# Fitting a nanobody to the helices of ClpS

A surface that mixes methionines with acids and amides poses an awkward problem: a binder has to cover the greasy side chains without stranding their polar neighbours away from water. Such a surface was the site here, on the helices of cyanobacterial ClpS, the adapter protein of the ATP-dependent Clp protease. All structures and binding effects below were computed, not measured.

Target sequence: MSVETLERSSTVRKPAPRYRVLLHNDDYNSMEYVVQTLMQTVASLTQPQAVDIMMEAHTNGLALVITCAQEHAEFYCETLKNHGLISTMEPDE

Starting nanobody: QVQLVETGGGSVQAGDSLTLSCAASERSLSEFPIGWYRQVPGKEREPVAALGLYSGRANYADSVEGRFTISRDNAKNTMYLRMSSLKPEDTAVYYCAALDYDGLLNIKFYWGQGTQVTVSS

The predicted pose of the binder on its target:
Amino acid sequence: MSVETLERSSTVRKPAPRYRVLLHNDDYNSMEYVVQTLMQTVASLTQPQAVDIMMEAHTNGLALVITCAQEHAEFYCETLKNHGLISTMEPDE
Amino acid sequence: QVQLVETGGGSVQAGDSLTLSCAASERSLSEFPIGWYRQVPGKEREPVAALGLYSGRANYADSVEGRFTISRDNAKNTMYLRMSSLKPEDTAVYYCAALDYDGLLNIKFYWGQGTQVTVSS
Repeated sequence: MSVETLERSSTVRKPAPRYRVLLHNDDYNSMEYVVQTLMQTVASLTQPQAVDIMMEAHTNGLALVITCAQEHAEFYCETLKNHGLISTMEPDE
Repeated sequence: QVQLVETGGGSVQAGDSLTLSCAASERSLSEFPIGWYRQVPGKEREPVAALGLYSGRANYADSVEGRFTISRDNAKNTMYLRMSSLKPEDTAVYYCAALDYDGLLNIKFYWGQGTQVTVSS
């Protein structure tokens, strides 16, 4: 008997943990490269979305790229870092 | 092409407020992410405030957060920077900017000619 069977009367499933993938400003990469890399890494981002993210990081120093499940966030964060961008992730609280 | 013209610069005392305006022509500001930059002689032009096209969210440099407000009036095709609690460190030439891009990921800034803001102690 699974734990899910015990909790059926509540009808509420606990949501999967979510993480925020963040982009930090850097002074080395061109704006075009940042936008291109965001779109190639996170396929759901459109060009207007990626431009807004790049501009937020450029202006404020930090931008939210996407909120997603932990496994995907780890992939995005590592991929952005492997392409020379400065990226971190944190729990979505 | 969009043409940008700043107005509203001047000399003020520390603690004063000042509002800069940037009128656009030939194209609508609603087509662009927009922003304000500033430059102190001998230093590179730095971002001050930006307004995202998709998100509509205003973003600010840490040095001006809570003191400056960017806004846009689409009916007048004009963007604004309201600057309050001005400090001598805010002395600079202020530029309005519109960021344009095409589907080939080419990014281009359109700039105004700048307006001087001088804040005295």

Numbering runs sequentially along each chain, without an antibody scheme. The nanobody's CDR2 loop lay around target D52, its CDR3 loop reached target M31, E32 and Q47, and its framework rested on target H58 and T59. Each candidate was made from the best design so far, the parent, and its mutations were kept only if predicted binding improved.

## The CDR2 and CDR3 contacts

The first candidate was S55A+L105I+I107R. Binder S55 had made a backbone hydrogen bond to target D52, L105 had touched target Q36 and Q47, and I107 had covered target M31 and E32, with a backbone bond to the latter. Following these mutations, the binder was predicted to bind far less tightly. It could not be placed reliably. Arginine may have suited the methionine poorly, but its effect was not isolated.

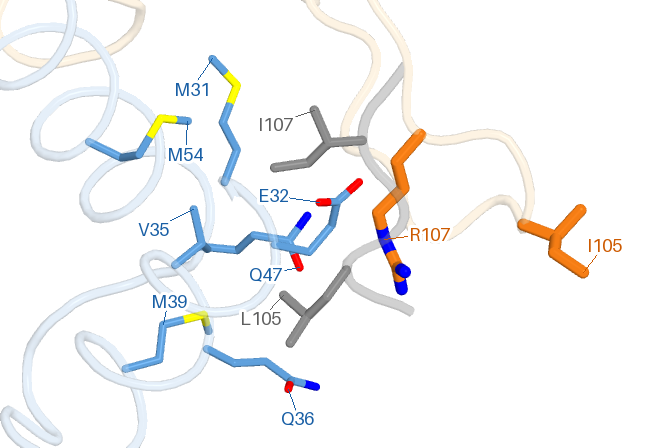
I107R and L105I near target M31, E32 and Q47, with old side chains gray, new ones orange and target residues blue. The close-ups each come from a single predicted structure, whose polar contacts are dashed; the description keeps to bonds found in a majority of the models.

D102T changed a CDR3 aspartate whose backbone bonded to target Q47. With it, the binder's modelled grip was worse. Threonine found no lasting contact, and binder L105 left target Q36 while binder I107 gained target V35. The branched side chain may have shifted the loop.

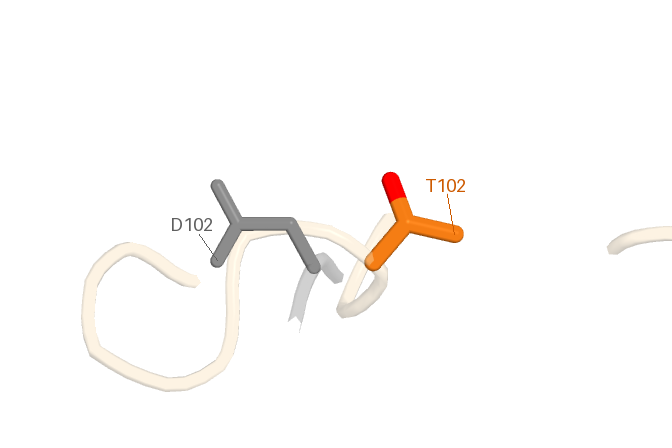
D102T, with no target residue close enough to draw.

R57P+L99F+I107L altered an arginine grazing target E56, a leucine on target M55 and the isoleucine on target M31 and E32. This variant was predicted to perform far worse than the parent. No dependable pose emerged. Proline could have distorted CDR2, or the reshaped hydrophobic residues could have fitted the methionines badly.

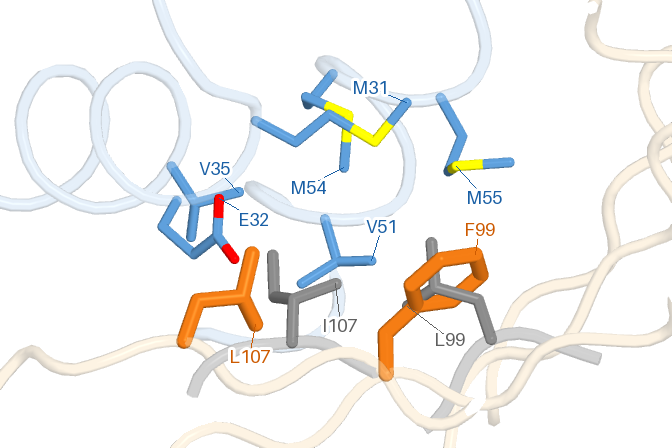
I107L and L99F near target M31, E32 and M55.

S55T+N59R+D102S replaced the residues with backbone bonds to target D52 and Q47, plus binder N59, which lay against target E56 and T59. With these in place, computed engagement was far worse. The pose was uncertain, leaving no contacts to explain the loss.

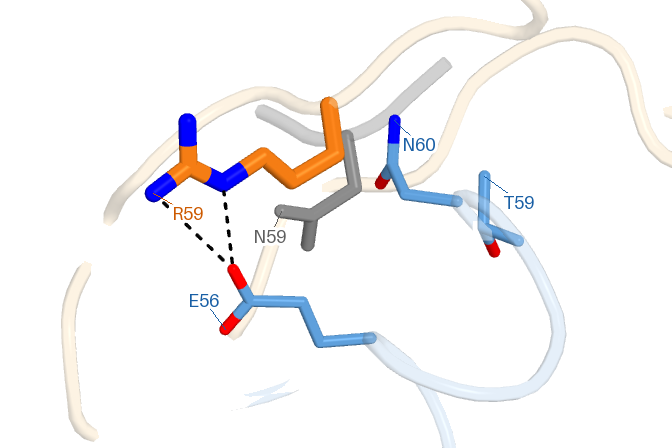
N59R beside target E56, T59 and N60.

G103P put a rigid ring in place of a CDR3 glycine that brushed target Q47. Swapped into the parent, it left predicted binding about the same. Proline made the same faint contact, suggesting that the loop already tolerated its restricted backbone.

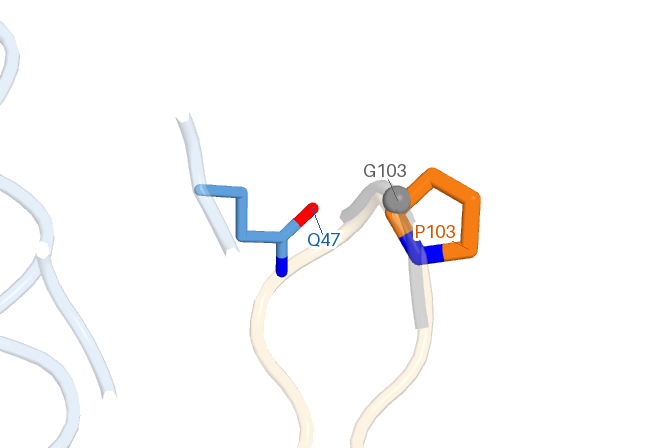
G103P beside target Q47.

S55E introduced an acid where serine's backbone bonded to target D52. Following this mutation, the binder was expected to bind about as tightly as the parent. Glutamate held no steady contact, so that backbone bond seemed dispensable in this parent.

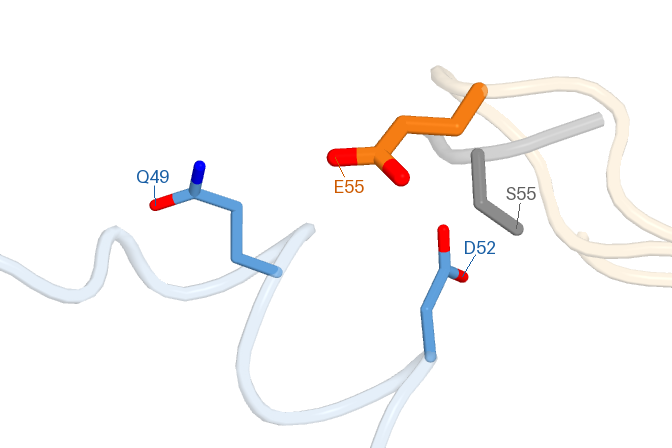
S55E near target Q49 and D52.

L53R+Y101I+L105H changed a leucine with a backbone bond to target D52, a tyrosine on target Q47 and V51, and the leucine on target Q36 and Q47. With this trio, the predicted grip was far worse. The binder had no well-defined placement. Losing aromatic and oily surface around target Q47 was one possible cause.

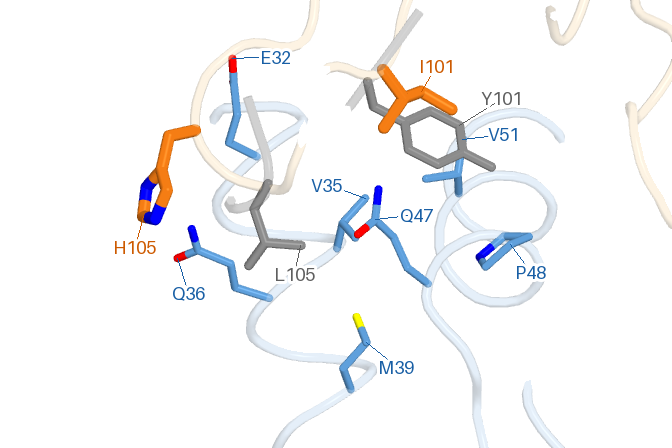
Y101I and L105H near target Q36, Q47 and V51.

N59P+L105R+F109I replaced the asparagine on target E56 and T59, that same CDR3 leucine, and a phenylalanine on target M31. The variant performed worse than the parent in the prediction. Proline and isoleucine kept their predecessors' partners, while arginine left target Q36 and Q47 and only skimmed E32. Any of the three could have loosened the fit.

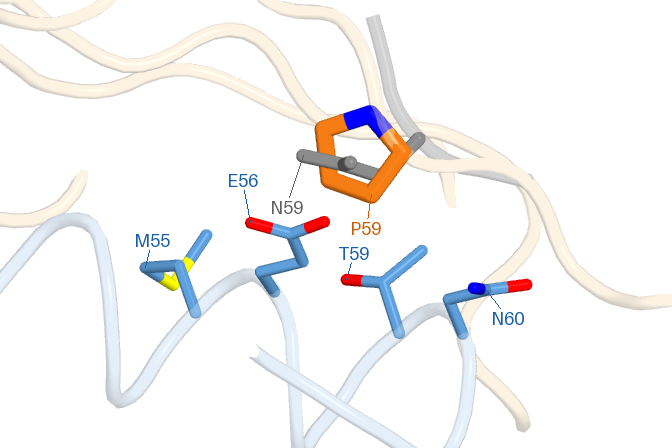
N59P beside target E56 and T59.

## Around target D52

Y54L removed a CDR2 ring that rested on target P48 and Q49 and hydrogen-bonded to Q49. With leucine in place, the target was engaged about as well in the model. The packing and a backbone bond to target D52 survived, so the lost bond to Q49 apparently added little, as is common when water can substitute.

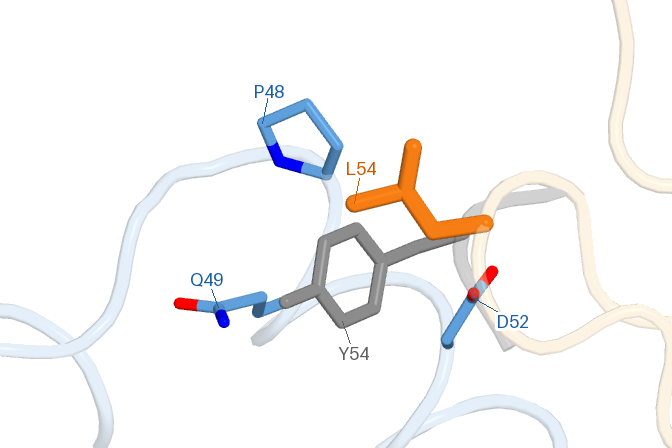
Y54L beside target P48, Q49 and D52.

G52L+L53H changed a glycine that scarcely reached target D52 and its neighbour, whose backbone bonded to that aspartate. Swapped in, the pair boosted predicted binding, and this candidate became the parent.

Binder L52 now lay across target D52, M55 and E56, while H53 kept the backbone bond. Binder Y54 gained packing and S55 another hydrogen bond at target D52, and binder Y60 gained a backbone bond to target N60. Leucine plausibly filled space that glycine had left empty, since even acidic side chains offer carbon to pack against, though neither mutation was tested alone.

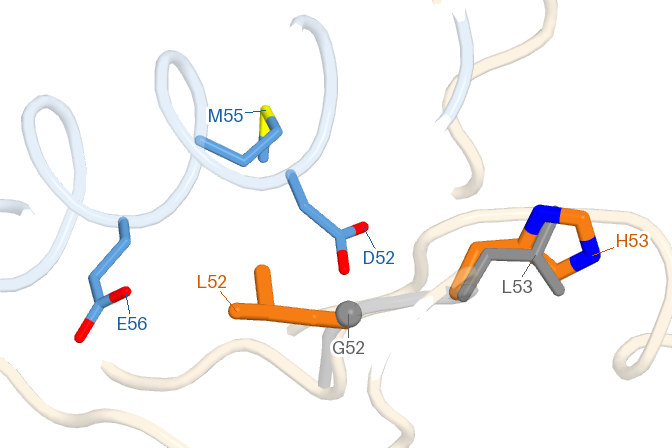
G52L and L53H beside target D52, M55 and E56.

## The CDR3 tip and target Q47

G103P+N106S+K108Y changed the glycine near target Q47 and two residues without stable target contacts. Following these mutations, predicted binding was about as tight as the parent's. Proline brushed target Q47, serine brushed target E32 and tyrosine found no partner, consistent with positions on the rim.

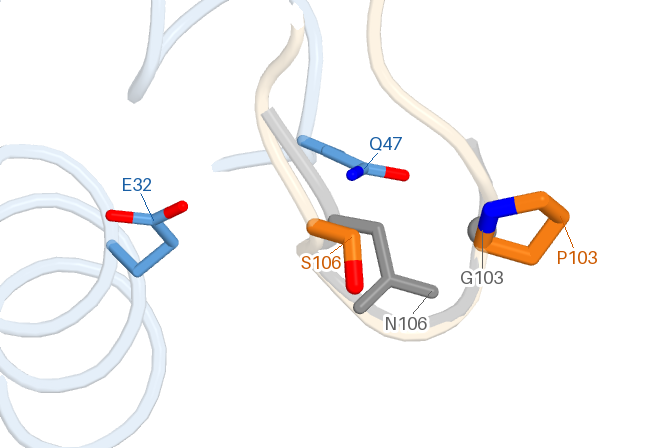
G103P and N106S near target E32 and Q47.

P33G+S55I+L105S replaced a CDR1 proline lightly touching target V51 and M55, the serine bonded to target D52, and the leucine on target Q36 and Q47. With these, the modelled grip was far worse. No trustworthy pose was found. Isoleucine could not supply serine's side-chain hydrogen bond, and glycine may have slackened CDR1.

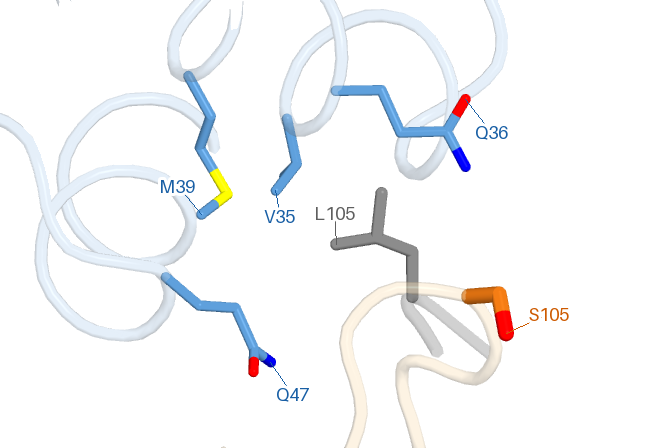
L105S near target Q36 and Q47.

G103P+L105G+N106S removed that leucine's side chain from target Q36 and Q47, alongside the two rim mutations seen earlier. This variant was predicted to perform better than the parent, and replaced it.

All three new residues made only glancing contacts around target E32 and Q47, which did not explain the gain. G103P+N106S had been neutral alongside K108Y, pointing to L105G without isolating it. Perhaps glycine allowed a loop shape that the other residues tried there could not.

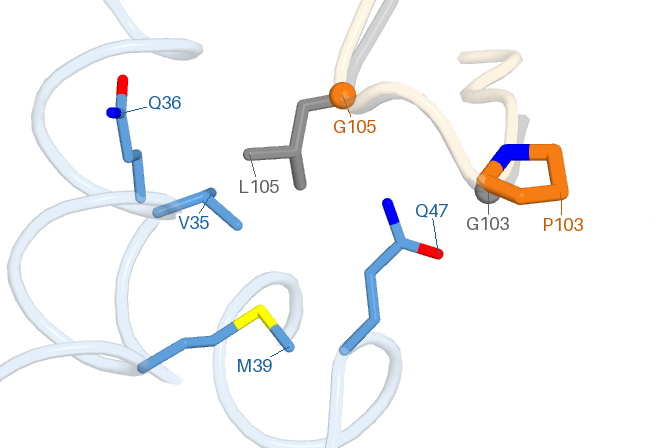
L105G and G103P near target Q36 and Q47.

L52M+Y101F+P103Y altered the leucine across target D52, M55 and E56, the tyrosine on target Q47 and V51, and the proline near Q47. With these in place, predicted engagement was far worse. Methionine missed target E56, the new tyrosine had no steady partner, and binder Y60 lost its bond to target N60. Phenylalanine kept the old contacts and added target V35, apparently too little to compensate.

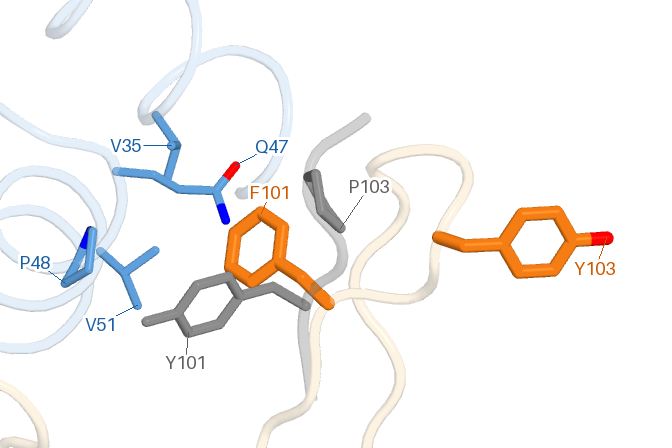
Y101F and P103Y near target V35, Q47 and V51.

## Target M55 and its acidic neighbours

S55K+P103K+S106Y replaced the serine bonded to target D52 and residues skimming target Q47 and E32. Swapped into the parent, the set greatly impaired computed binding. Neither lysine settled on the target, and tyrosine only grazed E32. The lost bonds to D52 may have mattered more now that serine's side chain took part, though the CDR3 changes could also have been responsible.

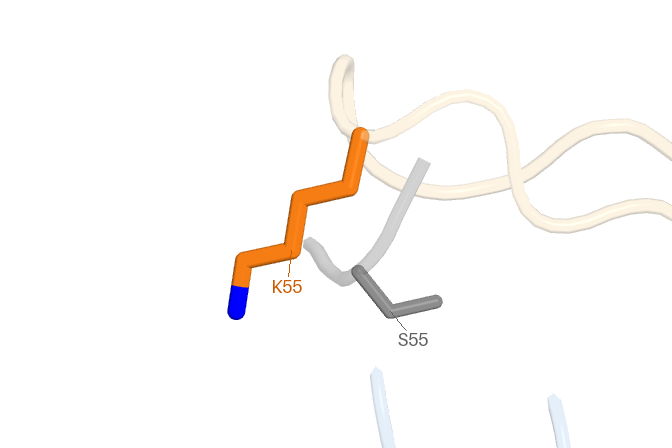
S55K, with the old binder laid onto the new pose and no target residue close enough to draw.

L52N+R57K+N59Y changed three CDR2 residues. In this parent, L52 spanned target D52, M55 and E56, R57 formed a salt bridge with E56, and N59 touched target E56 and T59 while bonding to the backbone of target N60. Following the mutations, the binder was expected to bind far less tightly.

Asparagine bonded to target D52 but left M55 and E56, lysine dropped the salt bridge, and tyrosine kept only the packing. Binder H53, Y54 and S55 each lost an interaction with target D52. One new hydrogen bond seemed poor payment for a disrupted network.

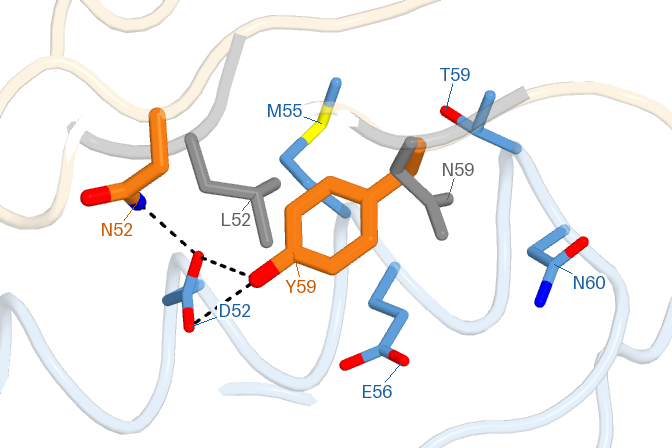
N59Y and L52N near target D52, M55, E56 and T59.

P33T changed the CDR1 proline, which now just grazed target V51. With threonine, the binder was predicted to grip better, and it became the parent. T33 settled against target M55, although binder L52 lost touch with target E56. Threonine's methyl group likely suited the methionine, and here the gain belonged to a single mutation.

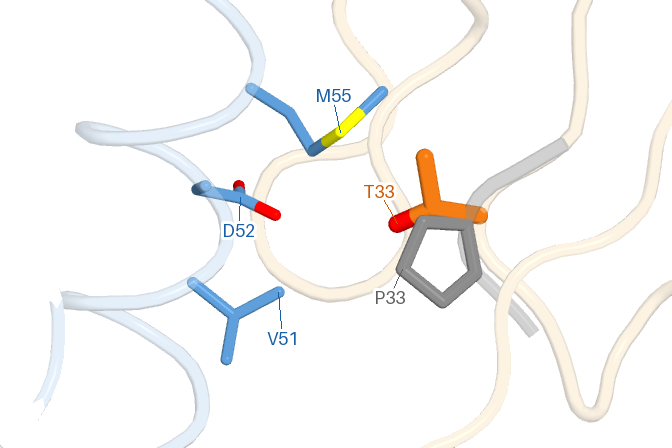
P33T near target V51, D52 and M55.

A50S+N59R+I107Q replaced an alanine on target T59, the asparagine on target E56 and T59, and the isoleucine on target M31 and E32. The variant's computed performance was far worse than the parent's. Serine added a hydrogen bond to target T59, and arginine formed a salt bridge with target E56, but binder R57 lost its own. Glutamine kept the packing without the backbone bond to target E32. The salt bridge had merely changed hands, and a polar amide probably covered target M31 less well.

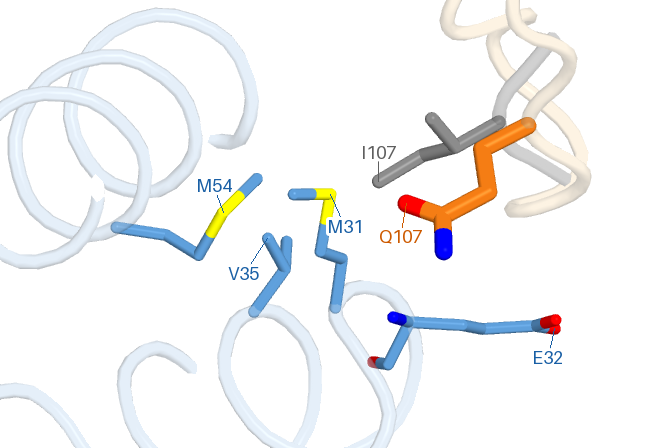
I107Q near target M31, E32 and V35.

L52Y put an aromatic ring where leucine lay on target D52 and M55. With it in place, modelled engagement was far worse. Tyrosine left D52, touched M55 and E56, and hydrogen-bonded to target T59. Binder N59 traded target E56 for N60 and binder F109 gained target M55, but the framework's Y37 and P47 lost their packing on target H58. The ring probably levered the nanobody out of position.

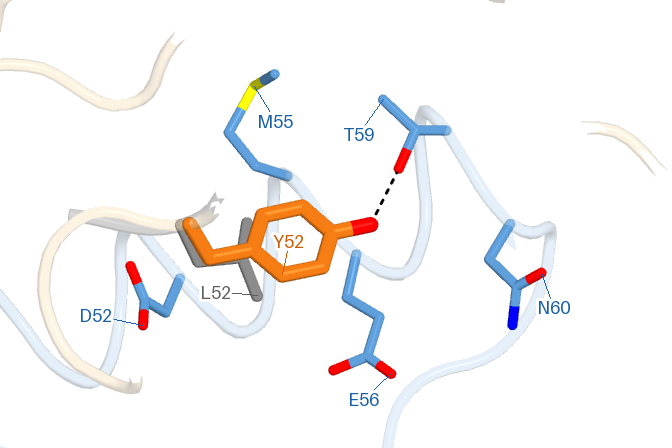
L52Y among target D52, M55, E56 and T59.

## What this target wants

The best design carried P33T+G52L+L53H+G103P+L105G+N106S and was predicted to bind far better than the start, with a confidently modelled interface.

Final sequence: QVQLVETGGGSVQAGDSLTLSCAASERSLSEFTIGWYRQVPGKEREPVAALLHYSGRANYADSVEGRFTISRDNAKNTMYLRMSSLKPEDTAVYYCAALDYDPLGSIKFYWGQGTQVTVSS

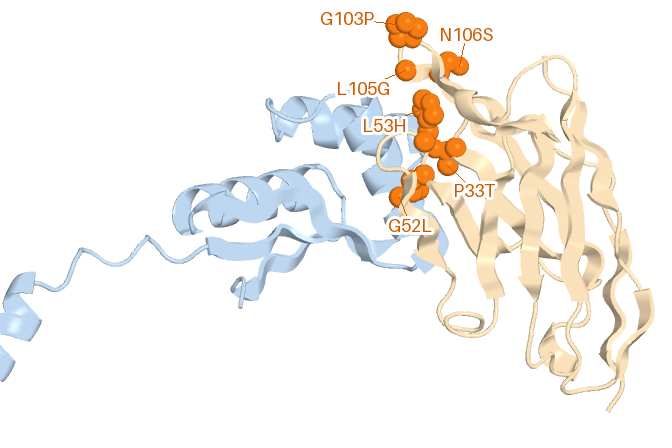
The final complex, with the target pale blue, the binder pale orange and side chains that differ from the start as orange spheres.

The predictions favored fitted, largely nonpolar cover for the methionines: binder T33, L52 and L99 on target M55, and binder I107 and F109 on target M31. Binder Y101 covered target Q47 and V51, while binder Y37, P47 and A50 seated the nanobody on target H58 and T59.

The favored polar contacts ran from the CDR2 backbone and S55 hydroxyl to target D52, from binder R57 to target E56, and from the backbones of binder Y60, D102 and I107 to target N60, Q47 and E32, respectively. Binder position 54 accepted tyrosine or leucine, and the preferred CDR3 tip had proline at 103 and glycine at 105.

The predictions argued against tyrosine at binder position 52 and threonine at 102. Less certainly, because those mutations came in groups, they disfavored polar residues at 52 or 107 and added positive charge. New hydrogen bonds and salt bridges brought no net predicted gain in candidates that gave up established contacts to make them.